# Editing an antibody Fv against a bacterial DUF1902 domain-containing protein

The target, a bacterial DUF1902 domain-containing protein: MLIGKELHIDVFWDEEACVWVATSEDVPGLVTEADTQEDLMKKLRVMLPELLELNGVHIGREIPIEVSSKRKELLHLALAC

The starting antibody Fv: VH: EVQLQESGPSLVKPSQTLSLTCSVTGDSITRGRHSWIRKFPGNKLEYMGYISGKDRIHYHPSLKSRISITRDTSKNQHYLQLSSVTTEDTATYYCANNHGEYWGEGTLVTVSA VL: DIVLTQSPATLSVTPGDSVSLSCRASQSVDDFLHWYQQKSHESPRLLIKYATTLESGIPSRFSGSGSGTDFTLSINSVETEDFGMYFCQQDLLLPITFGGGTKLEIK

Structure prediction before any mutation:
Amino acid sequence: MLIGKELHIDVFWDEEACVWVATSEDVPGLVTEADTQEDLMKKLRVMLPELLELNGVHIGREIPIEVSSKRKELLHLALAC
Amino acid sequence: EVQLQESGPSLVKPSQTLSLTCSVTGDSITRGRHSWIRKFPGNKLEYMGYISGKDRIHYHPSLKSRISITRDTSKNQHYLQLSSVTTEDTATYYCANNHGEYWGEGTLVTVSA
Amino acid sequence: DIVLTQSPATLSVTPGDSVSLSCRASQSVDDFLHWYQQKSHESPRLLIKYATTLESGIPSRFSGSGSGTDFTLSINSVETEDFGMYFCQQDLLLPITFGGGTKLEIK
């Protein structure tokens, strides 16, 4: 349960699956994916309030979040996927 | 050139486990999400769940206690198991990728004593 | 669960007519709304993804519009091959859900 703290969201590129993945130790049950980071953020904006309510966290008018994104890849002069 | 094909029994008895295989050619099942969808009599579609990447698996909540979706990347196949079936599980079962850019042909599974 | 309501349930038209099929979501799905066609004895076929993007290989007489809760699939000058079922589907939130479908049939 988080009270008064910024939620940390981990975002990474799954190179094998060719999708962006979001998880968080701060939000139990959060695991989702999307083709682009933009689409991922759209999903997060809807999912986070719902998951926080399911986990019994009181939600005010704002939910501060910090998103950290990581992507590893091999550069071959063309991107895979 | 991507092709998906369902295989498995067409008749299953109540209380048994329904097991289906989706065989994929033309692309690797390591990429994207791989889904099972069923169509009930009366043209009603239900998205049963998907597997994406190594360990991201999502199930329809109403099925969560009885459904399993797994994959074998060496065979390029993914699998549906649905336990404790009833006649209400009679449907045509499809596998599909991503947003349904490709679908299997579908297989009718009848649950009947 | 997000409920998708398609209307009308059945639409009877003559080839050459232009038609619009409606899909309404019980809450916003942004543009995470996809359209499928399913003809008798065939598998579903993806027509439109993300509300407006026409899938490769789909005739340009098909188009999609809308965002949020109200979505429309339009067919300009229906051809005989277009008769069948049309479904919308959202994948913004789990569970992923389909609409109940619209049957497009010959008048």

Residues are numbered sequentially along each chain, and binder residues are marked VH or VL. One side of the target site consisted of strands and loops, with acidic Asp14, Glu16, Glu33 and Asp35 among Phe12, Ala17, Cys18, Val19 and Val21. This side mainly faced VH. The other side was helical and mainly faced VL, presenting charged Asp39, Lys42, Lys43 and Glu50 beside hydrophobic Val46 and Met47. All structures and binding effects described here were computed, not measured.

1. VH Lys54Arg gave a predicted gain over the starting design and became the baseline. The lysine, in CDR-H2, had made no consistent contact, whereas arginine lay against target Phe12 and Asp14 and formed a salt bridge with the latter. Both side chains are positive, so the advantage probably came from arginine's reach and flat guanidinium group, which suits a carboxylate beside an aromatic ring.

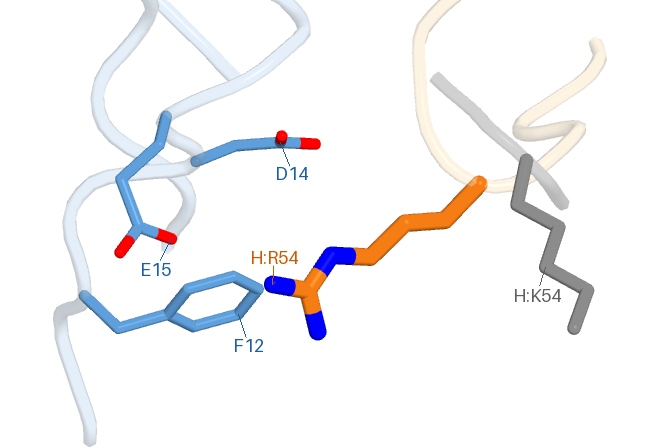
VH Lys54Arg beside target Phe12, Asp14 and Glu15, with the old side chain gray, the new one orange and target residues blue. Only one of the repeated predictions is pictured each time, with dashes for its possible hydrogen bonds; only those that persist from model to model count as bonds in the text.

2. VH His99Lys + VL Asp31Glu + VL Asp91Ile was predicted to be strongly deleterious. In the baseline, VH His99 hydrogen-bonded to target Asp35, VL Asp31 formed a salt bridge with target Lys42, and VL Asp91 grazed target Lys43. The variant could not be placed reliably on the target, so there were no new contacts to explain the loss.

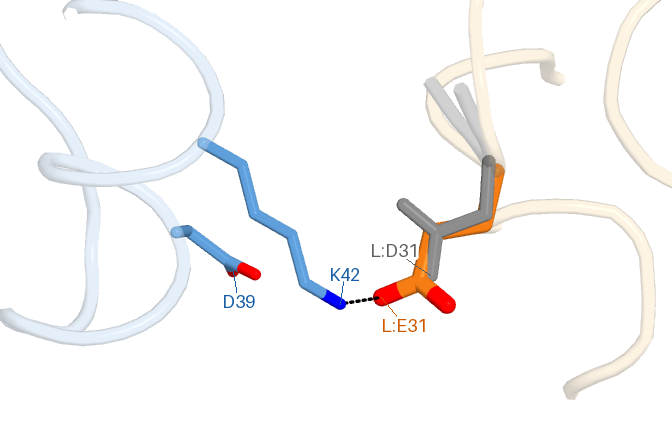
VL Asp31Glu near target Asp39 and Lys42.

3. VL Phe32Tyr alone caused a large predicted loss. This CDR-L1 phenylalanine had rested against target Asp39, Lys42 and Lys43, and with tyrosine no dependable complex emerged. Lysine's hydrocarbon stem offers a good surface for a ring, and the added hydroxyl may have lacked room or a hydrogen-bond partner there.

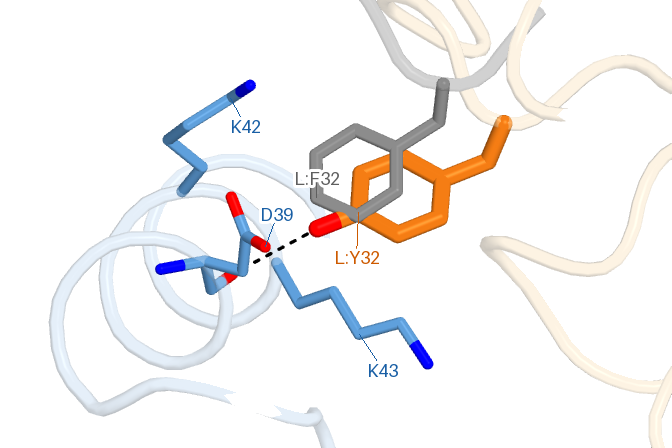
VL Phe32Tyr with target Asp39, Lys42 and Lys43.

4. VH Arg31Lys + VL Gln27Met + VL Asp30Ile was expected to be a weaker binder. VH Lys31 settled against target Cys18, and VL Ile30 against target Lys42 and Val46, where their predecessors had made only light contact. However, VL Met27 could not keep glutamine's hydrogen bond to target Glu50, and VH Arg54 lost its packing on target Phe12 and its salt bridge to Asp14. The new packing apparently did not repay those losses.

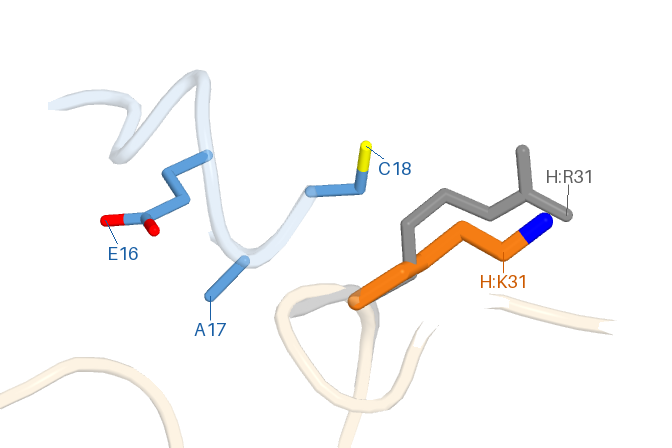
VH Arg31Lys beside target Glu16, Ala17 and Cys18.

5. VH Gly32Met + VL Asp31Tyr was predicted to be deleterious. The backbone hydrogen bond from VH position 32 to target Ala17 survived. VL Tyr31 packed against target Asp39 and Lys42 and hydrogen-bonded to Asp39, while VL Asp91 gained a backbone hydrogen bond with target Lys43. Losing the salt bridge to target Lys42 may have outweighed these additions, although the methionine could also have carried a cost.

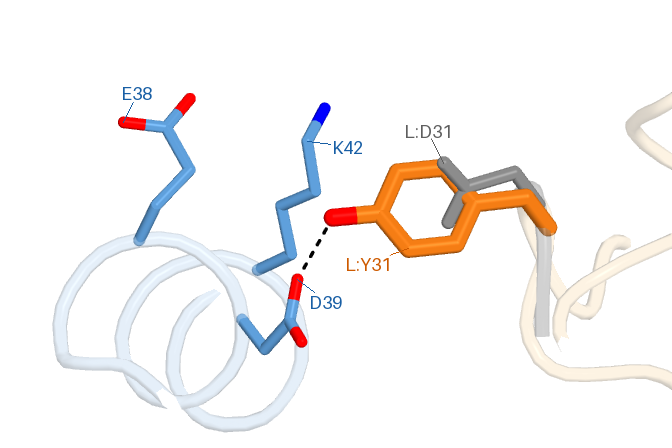
VL Asp31Tyr with target Glu38, Asp39 and Lys42.

6. VH Arg31Val + VH Arg56Val + VL Leu92Pro brought a large predicted loss, with no trustworthy bound structure. VH Arg31 had been peripheral, but VH Arg56 in CDR-H2 had formed salt bridges with target Asp14 and Glu33 while lying against Val21. VL Leu92 in CDR-L3 had contacted target Lys43 and Val46. Valine cannot pair with acids and proline restricts a loop's backbone, so several causes were plausible.

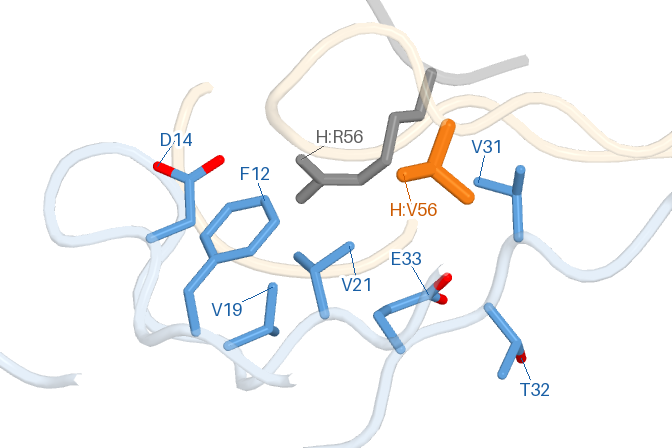
VH Arg56Val among target Asp14, Val21, Glu33 and their neighbours.

7. VH His99Lys by itself was predicted to be neutral and was not kept. The hydrogen bond from this CDR-H3 position to target Asp35 faded to a glancing contact, while VH Arg54 gained a salt bridge with target Glu15, perhaps in compensation. This suggested that the loss in variant 2 involved its VL edits.

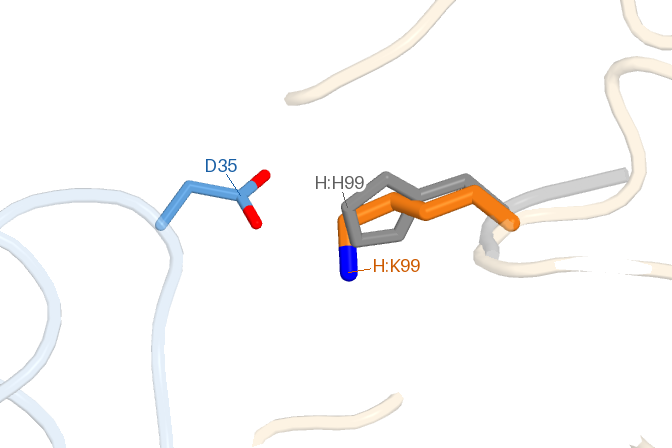
VH His99Lys next to target Asp35.

8. With VH Arg56Leu + VL Leu92Met, the Fv was expected to be a much weaker binder, and its position on the target was unresolved. Leucine might have preserved packing against target Val21, but not the salt bridges to Asp14 and Glu33. That seemed a likelier cause than the milder VL exchange beside target Lys43 and Val46, though the edits were not separated.

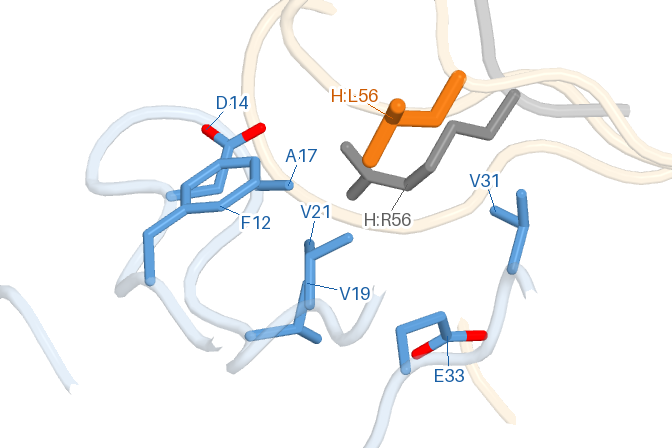
VH Arg56Leu facing target Asp14, Val21 and Glu33.

9. VH Ser52Lys + VH Gly53Pro + VL Phe32Tyr produced a large predicted loss and no credible complex. VH Ser52 had hydrogen-bonded to target Glu33, and VH Gly53 had brushed target Asp14 and Ala17. Because the VL tyrosine alone had already been very costly, this variant revealed little about the CDR-H2 edits.

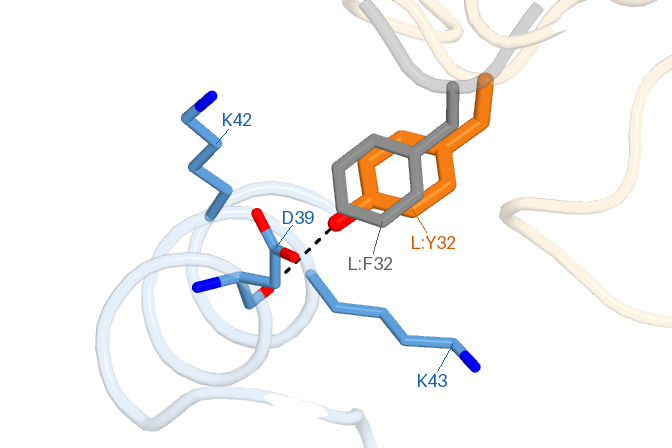
VL Phe32Tyr beside target Asp39, Lys42 and Lys43.

10. VH Tyr50Val + VH His99Tyr + VL Leu92Tyr was predicted to be severely deleterious. The original residues had, respectively, skimmed target Glu33, hydrogen-bonded to target Asp35, and packed against target Lys43 and Val46. The new rings may have crowded the interface, but no reliable structure was available to check this.

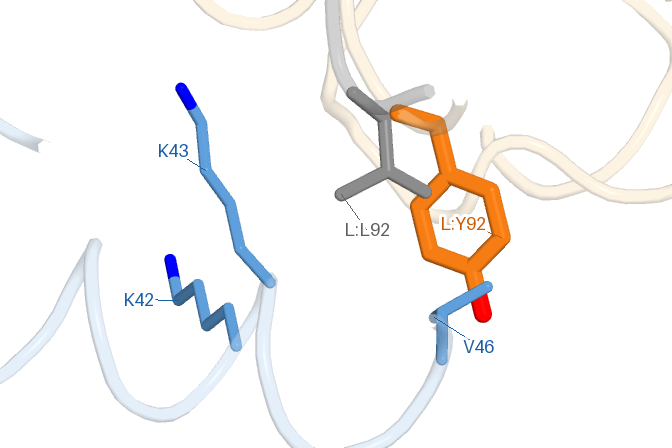
VL Leu92Tyr, overlaid on the baseline's pose, with target Lys42, Lys43 and Val46.

11. VL Asp31Asn + VL Leu92Tyr led to a predicted loss. Here VL Tyr92 found room, packing against target Lys42, Lys43 and Val46 and hydrogen-bonding to the Lys42 backbone. VL Asn31 removed a like-charge pairing with target Asp39 but also gave up the salt bridge to Lys42. As in variant 5, that bridge may have been worth more than the added contacts.

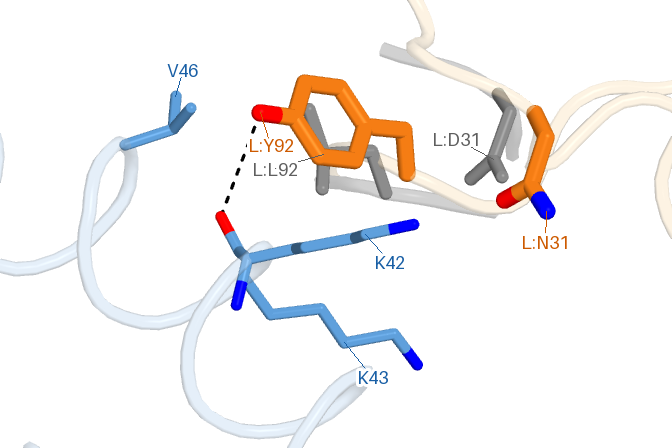
VL Asp31Asn + VL Leu92Tyr near target Lys42, Lys43 and Val46.

12. VH Arg56Tyr + VL Asp30Glu was expected to be a far weaker binder, and no convincing bound arrangement was found. VL Asp30 had only grazed target Lys42, and glutamate kept its charge. Suspicion therefore fell mainly on removing the VH arginine that paired with target Asp14 and Glu33.

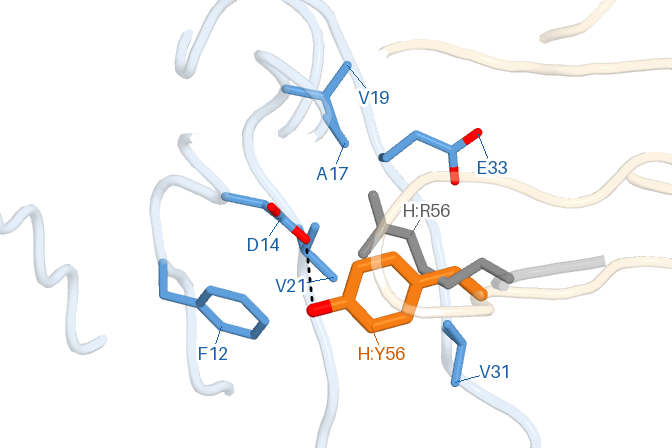
VH Arg56Tyr with target Asp14, Val21 and Glu33.

13. VH His34Gln + VL Leu92Ile was predicted to be beneficial, and both edits joined VH Lys54Arg in the baseline. Neither residue at VH position 34 made lasting contact with the target, and VL Ile92 met target Lys43 and Val46 just as leucine had. The contacts thus left the gain unexplained. A better fit of the β-branched isoleucine or an indirect effect on CDR-H1 was possible.

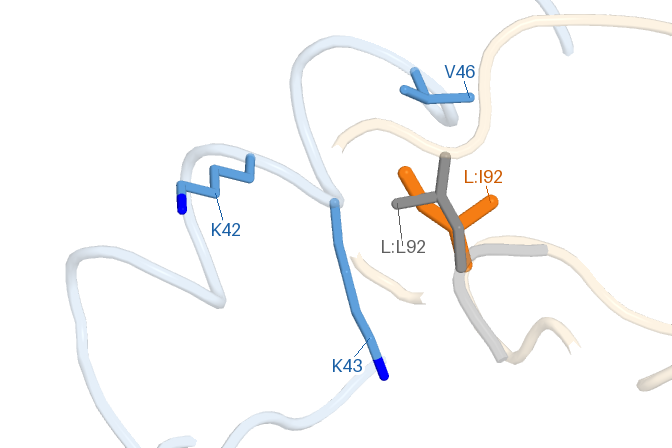
VL Leu92Ile beside target Lys42, Lys43 and Val46.

14. VH Arg56Tyr + VL Asp31Tyr + VL Leu93Gly showed a predicted loss against the new baseline. VH Tyr56 packed against target Phe12, Val21, Thr23 and Val31, and VL Tyr31 hydrogen-bonded to target Asp39, but the salt bridges from both positions disappeared. VL Gly93 kept only a trace of leucine's packing against target Val46, Met47 and Glu50. Elsewhere, VH Thr30, Tyr50 and Pro61 gained contacts, while VH Gly32 and His99 lost their hydrogen bonds. The rearranged interface apparently could not make up for what had been removed.

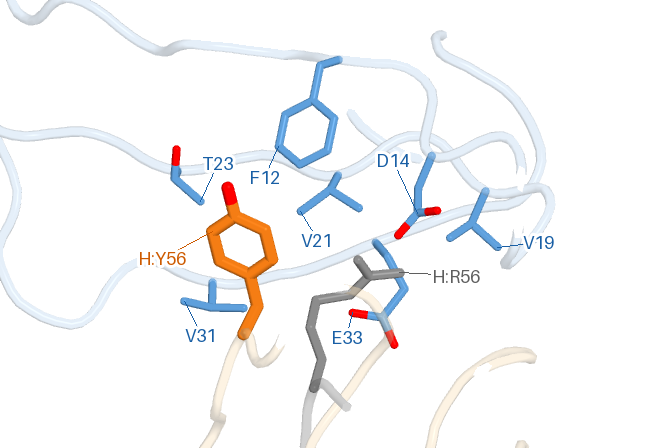
VH Arg56Tyr among target Phe12, Val21, Thr23, Val31 and nearby residues.

15. VH Arg33Gln + VL Asp30Val + VL Leu94Glu was expected to be a stronger binder and became the baseline. VH Arg33, in CDR-H1, had held a positive charge near target Lys43, whereas glutamine packed against target Glu33 and hydrogen-bonded to it. VL Val30 only skimmed target Lys42 and Val46, where aspartate had packed against Lys42. VL position 94 still made no regular contact, and VL Tyr50 lost its hydrogen bond to target Asp35. Exchanging repulsion for a hydrogen bond was a plausible explanation, but no variant isolated it.

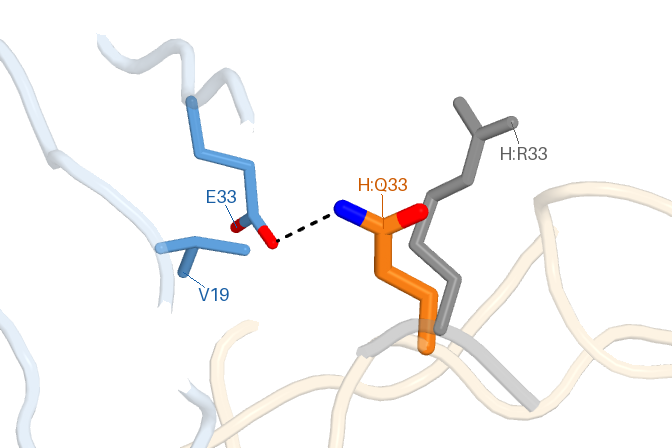
VH Arg33Gln with target Val19 and Glu33.

Variant 15 was the best design overall, carrying VH Arg33Gln + VH His34Gln + VH Lys54Arg + VL Asp30Val + VL Leu92Ile + VL Leu94Glu. It represented a large predicted gain over the start, and its interface was modelled with moderate confidence.

The final sequence: VH: EVQLQESGPSLVKPSQTLSLTCSVTGDSITRGQQSWIRKFPGNKLEYMGYISGRDRIHYHPSLKSRISITRDTSKNQHYLQLSSVTTEDTATYYCANNHGEYWGEGTLVTVSA VL: DIVLTQSPATLSVTPGDSVSLSCRASQSVVDFLHWYQQKSHESPRLLIKYATTLESGIPSRFSGSGSGTDFTLSINSVETEDFGMYFCQQDILEPITFGGGTKLEIK

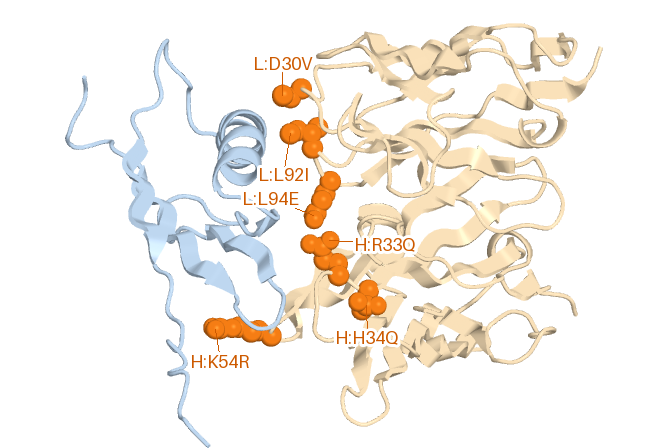
The final complex, with the target pale blue, the binder pale orange and side chains that differ from the start as orange spheres.

On the target's acidic side, the predictions favored arginines at VH 54 and VH 56, the first beside target Phe12 and the second paired with target Asp14 and Glu33. Neutral polar side chains, VH Gln33 and Ser52, also engaged target Glu33, while the VH Gly32 backbone bonded to target Ala17. VH His99 reached target Asp35 but could be replaced by lysine.

On the helical side, they favored phenylalanine at VL 32, aspartate at VL 31 for target Lys42, and glutamine at VL 27 for target Glu50. Branched hydrophobic side chains, VL Ile92 and Leu93, covered the patch around target Val46 and Met47.

The predictions argued most directly against tyrosine at VL 32. They also disfavored every variant that replaced VH Arg56 or VL Asp31, even when new packing appeared, and hinted that a positive charge near target Lys43 was best avoided. Those preferences came from combined edits, so they were less certain than the ones for VH Arg54 and VL Phe32.